# Nanobody variants against a 4'-phosphopantetheinyl transferase superfamily protein from Cyanophyceae

Target sequence: MFQDSVARTKIKGVGVDIASISRIAQLIKNYDRETLTTVFTAGELDYCSSASDLELAYTLCFAIKESVGKALATGLVDIDWHEIEAELNNDRPKICLHGKAHVREQKLGIKKWLVNWWEWECYVLVHVLAV

Starting nanobody, numbered sequentially: QVQLVESGGGLVQAGGSLRLSCAASERTLGGYIMGWFRQAPGKEREFVAAINLLSGRTDYADSVKGRFTISRDNNKNTISLQMNSLKPEDTAVYYCAAALLGAAFSDEKKIAHWGQGTQVTVSS

Co-folded model of the target and the binder:
């Protein structure tokens, strides 16, 4: 049972995604920068390309974007994916929305994002809650 | 250079079905989201359906959900649109389209490549 303080928090959305590290590694190797910038922000590209495990970092960013897109309860085709930004410079990722994604966030009354993620062999699982 | 070629359009009675196909001239390795737009006489071109070639995820316009199904052929560089329970309101020129992977496909300004279109006519 939830405690009273937790029971008053309204969940505005939930998203889950599993991403293959090897598939994302192929994406970053096989496609030009123009394509990659439709998916990733400049900040994400800077961080991930200099990360010690860059393939894992890109995969986490990708899975976060998929998960957030699902939690916004709108078609993923309605926003540009770089409008969902993951900041990975801390122990827990932080999510910042821009453009149409931010407008949707405001309309839904979302105040913050709770992010959990796990690595299992060659996969990344992401779970996000919009509150 | 990606070239898109539609086929499968035609005349059909209301309540009937059609299957459209779109072949891309070059193999796509998951770098595109592909799908369909349509333009009815006197109306603006509108999004119909999309499939992300990396993830296989699909999306549909509300007006066609439950009636249309977009799919891809893993062995060929082709996507298909199965259109069931057709209505006269579905009469339009249907265009195959492709956008870079992360682009907002429902915004036609984000489309990088267009097909020439195929006519679908649904008679009452």
């Amino acid at each position: 049972m939830f405690q009273d303080s937790v029971a008053r928090t309204k969940i505005k959305g939930v998203g889950v995604d599993i991403a293959s590290i090897s598939r994302i590694a192929q994406l970053i190797k096989n496609y030009d920068r123009e394509t990659l910038t439709t998916v990733f922000t400049a900040g994400e590209l800077d961080y991930c390309s200099s990360a010690s495990d860059l393939e894992l970092a890109y995969t986490l960013c990708f899975a976060i974007k998929e998960s957030v897109g699902k939690a916004l309860a709108t078609g993923l085709v309605d926003i540009d994916w770089h409008e969902i930004e993951a900041e990975l410079n801390n122990d827990r990722p932080k999510i910042c929305l821009h453009g149409k994604a931010h407008v949707r966030e405001q309309k839904l009354g979302i105040k913050k994002w709770l992010v959990n993620w796990w690595e299992w062999e060659c996969y990344v699982l992401v779970h996000v809650l919009a509150v | 250079q990606v070239q898109l070629v539609e086929s499968g359009g035609g005349l059909v009675q209301a309540g009937g079905s059609l299957r459209l196909s779109c072949a891309a001239s070059e193999r796509t390795l998951g770098g595109y989201i592909m799908g369909w737009f349509r333009q009815a006489p006197g109306k603006e071109r509108e999004f119909v359906a999309a499939i992300n070639l990396l993830s296989g995820r699909t999306d549909y316009a509300d007006s066609v959900k439950g009636r249309f199904t977009i799919s891809r052929d893993n062995n060929k560089n082709t996507i298909s649109l199965q259109m069931n329970s057709l209505k006269p309101e579905d009469t339009a020129v249907y265009y195959c389209a492709a956008a870079l992977l992360g682009a907002a496909f429902s915004d036609e300004k984000k489309i990088a490549h267009w097909g020439q279109g195929t006519q679908v006519t649904v008679s009452s």

All structures and binding effects were computed rather than measured.

## p.Arg57Tyr/p.Ala104Val

Change: p.Arg57Tyr/p.Ala104Val. Verdict: predicted to be strongly destabilizing for binding. In CDR2, Arg57 had formed a salt bridge with target Glu66. In CDR3, Ala104 had nestled against target Asp78, Ile79 and Asp80. The variant could not be placed reliably. Branched valine may have crowded that loop, but neither edit was isolated.

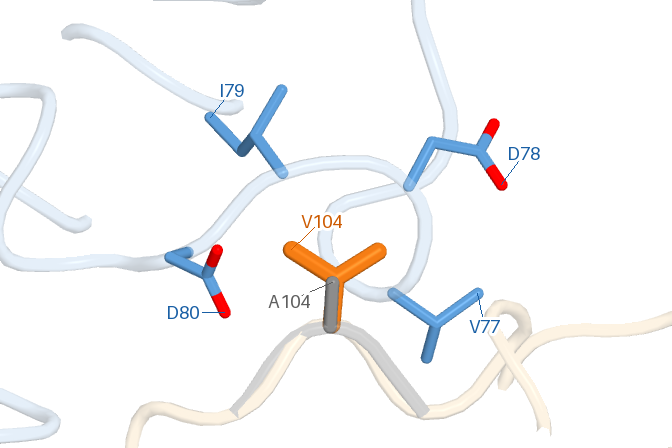
The p.Ala104Val edit laid onto the earlier pose near target Val77 to Asp80, with the old side chain gray, the new one orange and target residues blue. These views use one predicted model apiece and draw its polar contacts as dashes; the discussion ignores those that don't recur across predictions.

## p.Asp59Ile

Versus the running best, p.Asp59Ile was predicted to bind worse. CDR2 Asp59 had hydrogen-bonded to the backbone of target Leu76. Isoleucine touched target Gly75 and Val77, but its hydrocarbon side chain could not make that bond, which likely explained the loss.

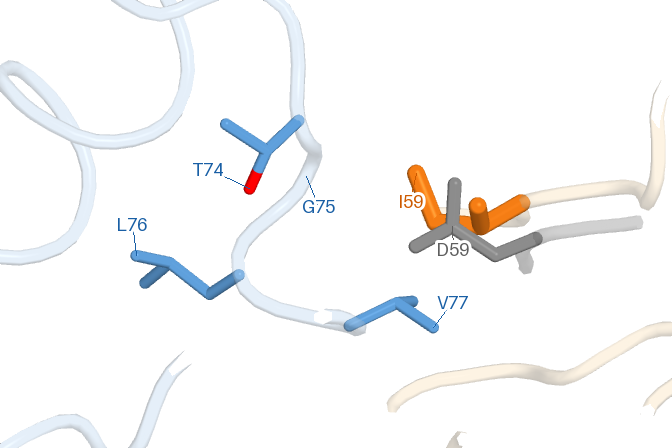
The p.Asp59Ile edit beside target Gly75, Leu76 and Val77.

## p.Ala103Arg

What p.Ala103Arg did to predicted binding was strengthen it, and the edit was kept. CDR3 Ala103 had only grazed the target, whereas the longer arginine leaned against target Thr38. Binder Leu101 took over from Gly102 in hydrogen-bonding to Thr38 and reached target Trp81. The loop may have seated better, despite some lost contacts elsewhere.

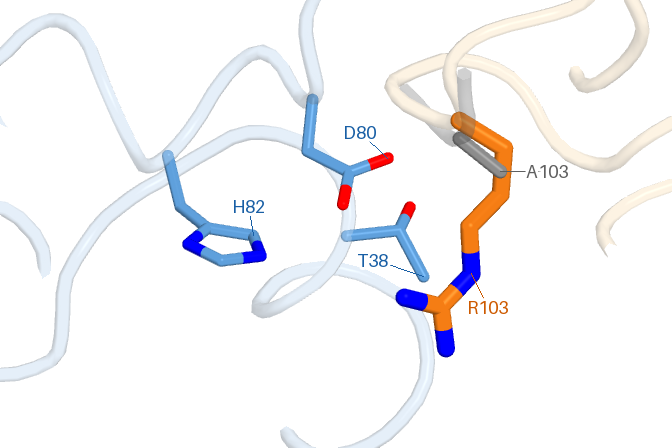
The p.Ala103Arg edit near target Thr38, Asp80 and His82.

## p.Phe105Arg

The verdict on p.Phe105Arg was a large predicted destabilization of binding. CDR3 Phe105 had lain against target Val77 and paired with it backbone to backbone. With arginine, no dependable pose emerged, perhaps because a flexible, charged side chain suited this hydrophobic spot poorly.

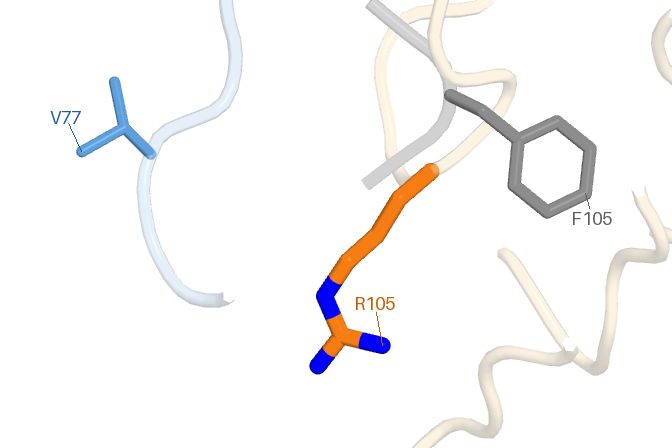
The p.Phe105Arg edit next to target Val77.

## p.Leu101Ile/p.Ser106Phe

Against the running best, p.Leu101Ile/p.Ser106Phe was expected to bind far worse. In CDR3, Leu101 had contacted target Leu27, Val39 and Trp81, while Ser106 had hydrogen-bonded to target Val77 and Asp78. The variant's placement was uncertain. Phenylalanine added bulk and removed a hydroxyl, a plausible but unisolated cause.

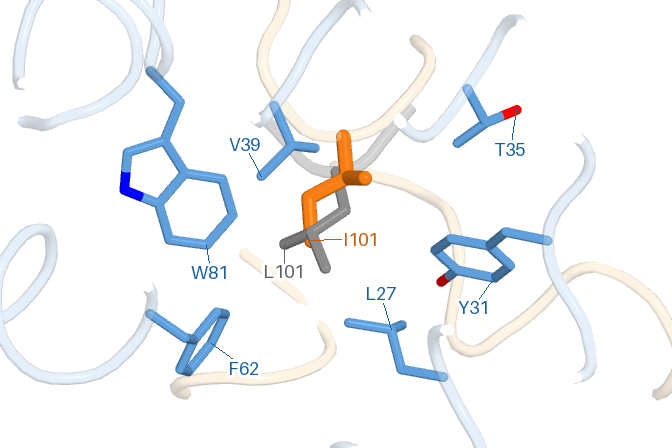
The p.Leu101Ile edit among target Leu27, Val39, Phe62 and Trp81.

## p.Asn52Val/p.Leu53Trp

The effect of p.Asn52Val/p.Leu53Trp was to strengthen predicted binding, and both CDR2 edits were carried forward. Asn52 had scarcely reached target Glu66 and Trp81, whereas valine settled against the Trp81 ring. Position 53 made no lasting target contact with either side chain. The new hydrophobic contact may have outweighed a lost hydrogen bond from binder Ser106 to target Asp78, though credit could not be divided.

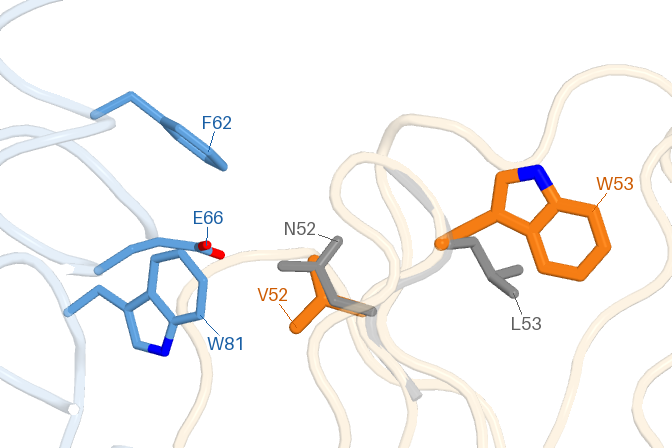
The p.Asn52Val/p.Leu53Trp edits with target Phe62, Glu66 and Trp81.

## p.Gly31Tyr/p.Arg57Tyr

Change: p.Gly31Tyr/p.Arg57Tyr. Verdict: predicted to stabilize binding, so this became the running best. CDR1 Gly31 had offered only a backbone hydrogen bond to target Tyr31. The new tyrosine fitted among target Leu27, Tyr31, Thr35, Leu36 and Val39, and hydrogen-bonded to target Thr38 and the Thr35 backbone.

Binder Arg57 had by now lost its salt bridge and sat near the like charge of target Lys70. Its neutral replacement lay along target Glu66, Lys70 and Leu76. Filling a hydrophobic patch and relieving repulsion could both have helped. Tyr57's acceptance here cast suspicion on Val104 in the first variant, although the background differed.

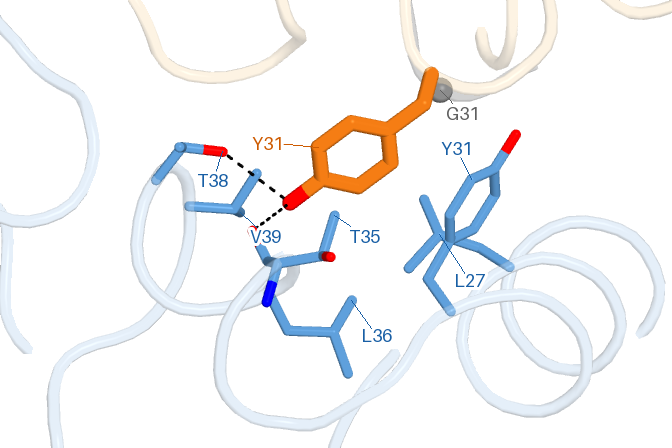
The p.Gly31Tyr edit among target Leu27, Tyr31, Thr35, Leu36, Thr38 and Val39.

## p.Met34Leu

Versus the running best, p.Met34Leu was predicted to bind about equally well and was not kept. Neither side chain at this CDR1 position steadily touched the target, consistent with a conservative swap mattering little.

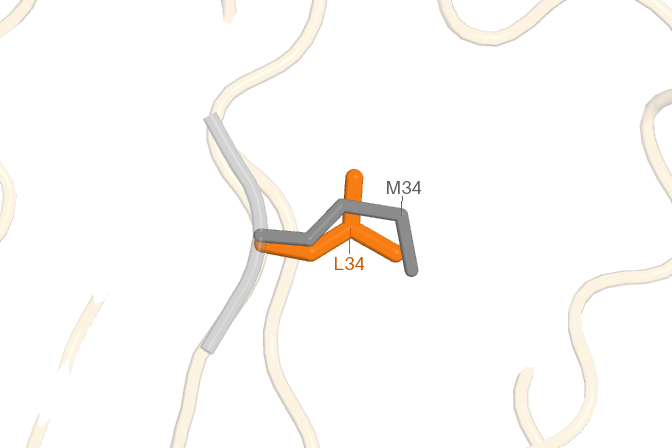
The p.Met34Leu edit, with no target residue close enough to draw.

## p.Gly102Ser

What p.Gly102Ser did to computed binding was weaken it severely. CDR3 Gly102 had shared a backbone hydrogen bond with target Trp81, and serine left the complex without a credible pose. The site probably needed glycine's minimal size or its unusual backbone freedom.

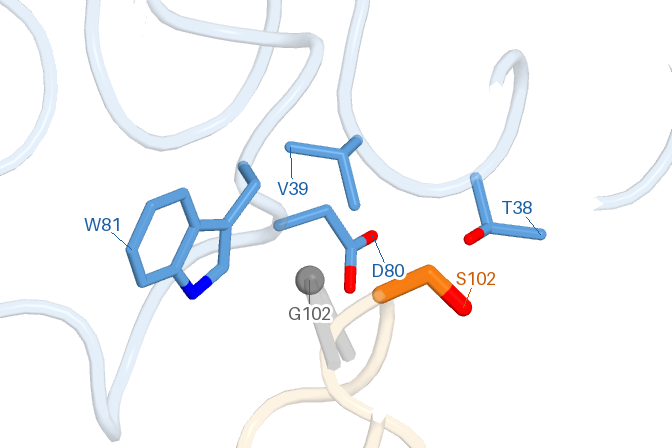
The p.Gly102Ser edit near target Thr38, Val39, Asp80 and Trp81.

## p.Gly30Ile/p.Ile111Val

The verdict on p.Gly30Ile/p.Ile111Val was roughly neutral for predicted binding, so the running best stood. In CDR1, Ile30 reached target Gln26 and Tyr31, where glycine had made no steady contact, but binder Tyr31 lost touch with target Leu36 and Val39. These changes may have cancelled out. CDR3 position 111 had no stable target contact before or after.

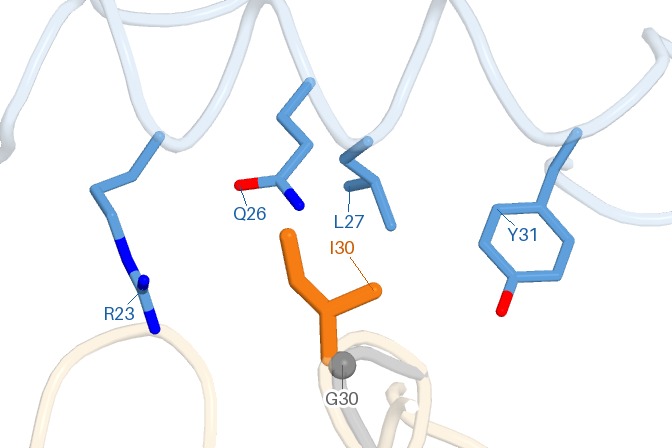
The p.Gly30Ile edit beside target Gln26, Leu27 and Tyr31.

## p.Tyr31Arg/p.Gly102Gln

Compared with the running best, p.Tyr31Arg/p.Gly102Gln was predicted to bind far worse. No trustworthy arrangement was found. Arginine brought charge to the position that had filled the target's Leu27, Leu36 and Val39 patch, while glutamine replaced the glycine bonded to target Trp81. Given the serine result, losing Gly102 alone might have sufficed.

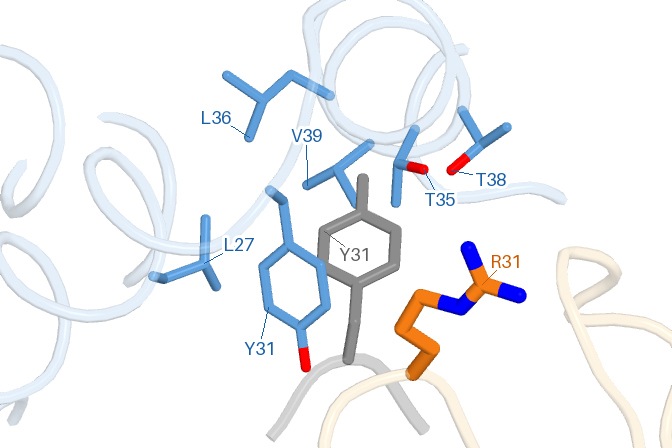
The p.Tyr31Arg edit near target Leu27, Tyr31, Leu36 and Val39.

## p.Asp59Ser/p.Leu101Asn

The effect of p.Asp59Ser/p.Leu101Asn was to weaken modelled binding sharply. Asp59 had bonded to the target's Leu76 backbone, and Leu101 had rested against target Val39, Phe62 and Trp81. The variant's pose was unresolved. Serine may have been too short, or asparagine too polar for such greasy surroundings.

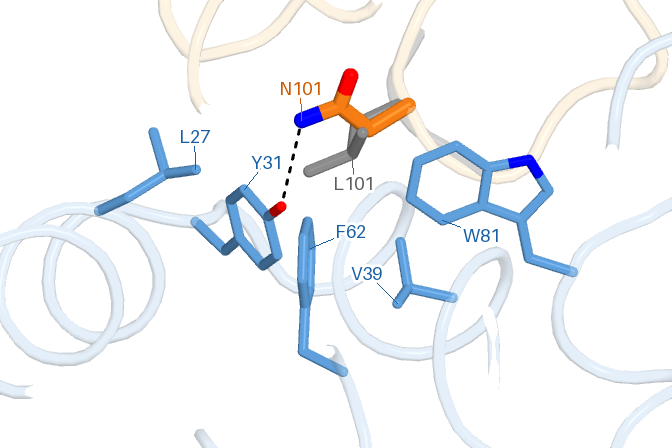
The p.Leu101Asn edit among target Val39, Phe62 and Trp81.

## p.Leu101Tyr

Change: p.Leu101Tyr. Verdict: predicted to be strongly destabilizing for binding. Tyrosine touched target Leu27 and Phe62 but gave up leucine's contacts with target Val39 and Trp81, and its backbone hydrogen bond switched from target Thr38 to target Tyr31. Binder Tyr31 also left target Thr35 and Leu36. The ring seemed too large, disturbing both loops.

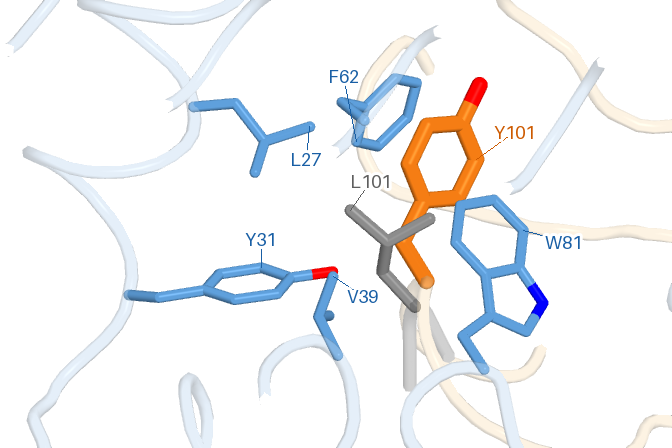
The p.Leu101Tyr edit among target Leu27, Tyr31, Val39, Phe62 and Trp81.

## p.Leu101Ile/p.Ser106Lys

Versus the running best, p.Leu101Ile/p.Ser106Lys was expected to bind worse. Ile101 preserved leucine's contacts. Lys106 formed a salt bridge with target Asp78, to which serine had regained a hydrogen bond, but lost serine's side-chain bond to the target's Val77 backbone. Binder Tyr31 again slipped from target Thr35 and Leu36. The salt bridge apparently did not compensate, and either edit could have been responsible.

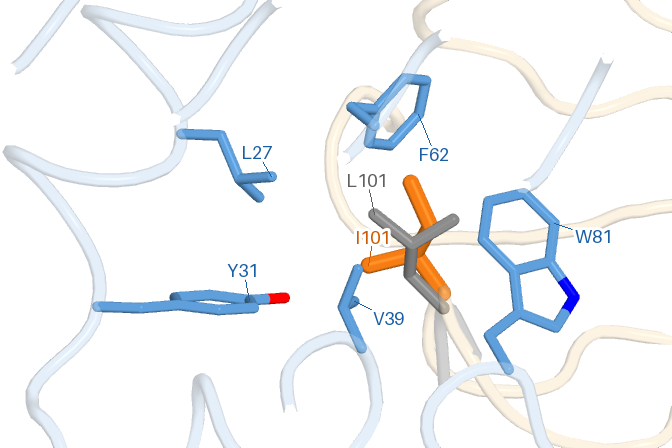
The p.Leu101Ile edit beside target Val39, Phe62 and Trp81.

## p.Tyr31Trp/p.Val52Thr

What p.Tyr31Trp/p.Val52Thr did to predicted binding was weaken it. Tryptophan retained tyrosine's contacts and also reached target Ile28 and Phe40, while Thr52 still touched target Trp81. However, binder Tyr57 lost target Glu66, and binder Asp59 lost its bond to target Leu76. Either the larger ring or the more polar threonine may have unsettled CDR2.

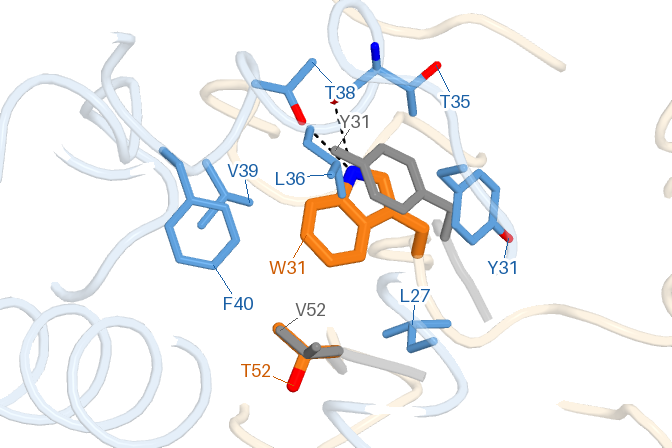
The p.Tyr31Trp/p.Val52Thr edits with target Leu27, Leu36, Val39 and Phe40.

## p.Tyr57Phe/p.Gly102Tyr

The verdict on p.Tyr57Phe/p.Gly102Tyr was a large predicted loss of binding, with no convincing pose. Phenylalanine removed only a hydroxyl from the ring beside target Glu66, Lys70 and Leu76. Placing a bulky ring at the glycine bonded to target Trp81 was the likelier cause, since even serine had been disruptive there.

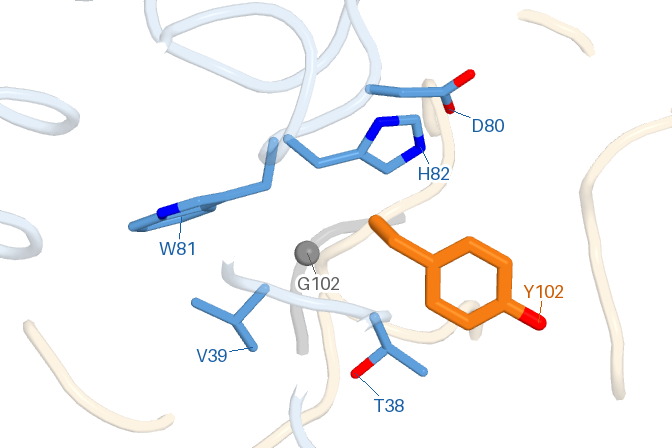
The p.Gly102Tyr edit near target Thr38, Val39, Asp80 and Trp81.

## p.Leu54Arg

Against the running best, p.Leu54Arg was predicted to bind far worse. CDR2 Leu54 had sat against target Arg23, Leu27 and Phe62. Arginine instead formed salt bridges with target Asp17 and Glu66, the pose shifted, and binder Tyr31 lost target Tyr31 and Thr35. The new charge pairs seemingly cost the binder its hydrophobic fit.

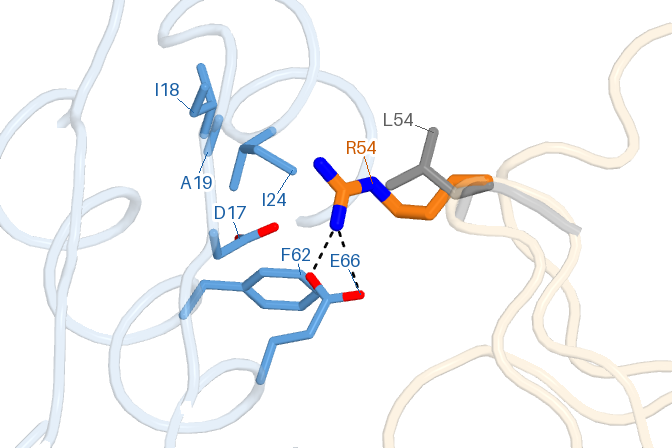
The p.Leu54Arg edit near target Asp17, Phe62 and Glu66, with the old binder laid onto the new pose.

## p.Tyr31Val/p.Leu54Ser

The effect of p.Tyr31Val/p.Leu54Ser was to weaken predicted binding greatly. Of tyrosine's partners, Val31 held only target Tyr31, and Ser54 merely brushed target Arg23, Leu27 and Phe62. Both smaller side chains probably left hydrophobic surface uncovered, though their separate costs were unknown.

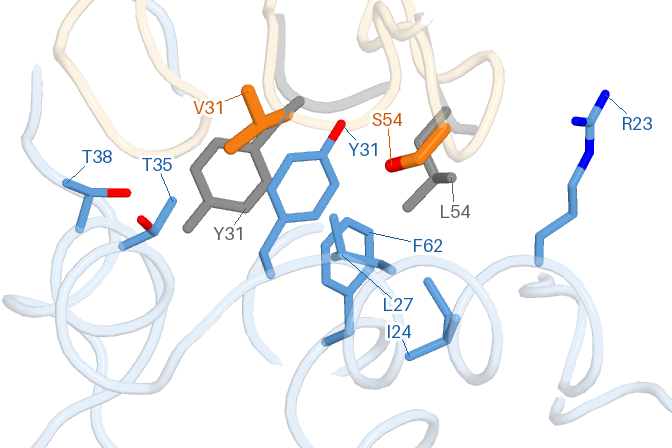
The p.Tyr31Val/p.Leu54Ser edits near target Arg23, Leu27, Tyr31 and Phe62.

## The final design and what the target favored

The best design overall carried p.Gly31Tyr/p.Asn52Val/p.Leu53Trp/p.Arg57Tyr/p.Ala103Arg. It was predicted to bind far better than the start, with a confidently modelled interface.

Final sequence: QVQLVESGGGLVQAGGSLRLSCAASERTLGYYIMGWFRQAPGKEREFVAAIVWLSGYTDYADSVKGRFTISRDNNKNTISLQMNSLKPEDTAVYYCAAALLGRAFSDEKKIAHWGQGTQVTVSS

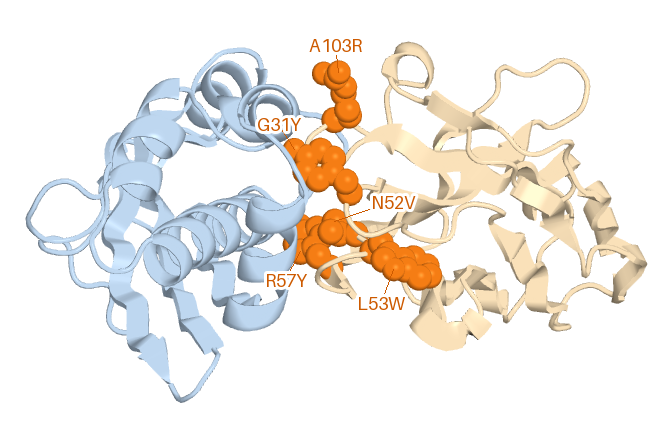
The whole final complex, with the target pale blue, the binder pale orange and side chains that differ from the start as orange spheres.

The predictions favored well-fitted, largely hydrophobic side chains against the target's helices: binder Tyr31 near target Leu36 and Val39, Leu54 against target Leu27 and Phe62, and Leu101 among target Val39, Phe62 and Trp81. They also favored binder Val52 on target Trp81, neutral Tyr57 beside target Lys70, and Arg103, which first gained contact with target Thr38. Support for Tyr31, Val52 and Tyr57 came only from paired edits.

Along the target loop from Leu76 to Asp80 and at adjoining Trp81, the predictions favored preserving hydrogen bonds. That meant keeping the binder's Asp59, Gly102 and Phe105, and probably small Ala104 and Ser106. Binder Lys110 retained its salt bridge to target Asp80 but was never varied.

The predictions argued against any side chain at binder position 102, arginine at 54 or 105, a large ring at 101 and a hydrocarbon at 59. Extra contacts or new salt bridges did not improve predicted binding when they came with the loss of these established interactions.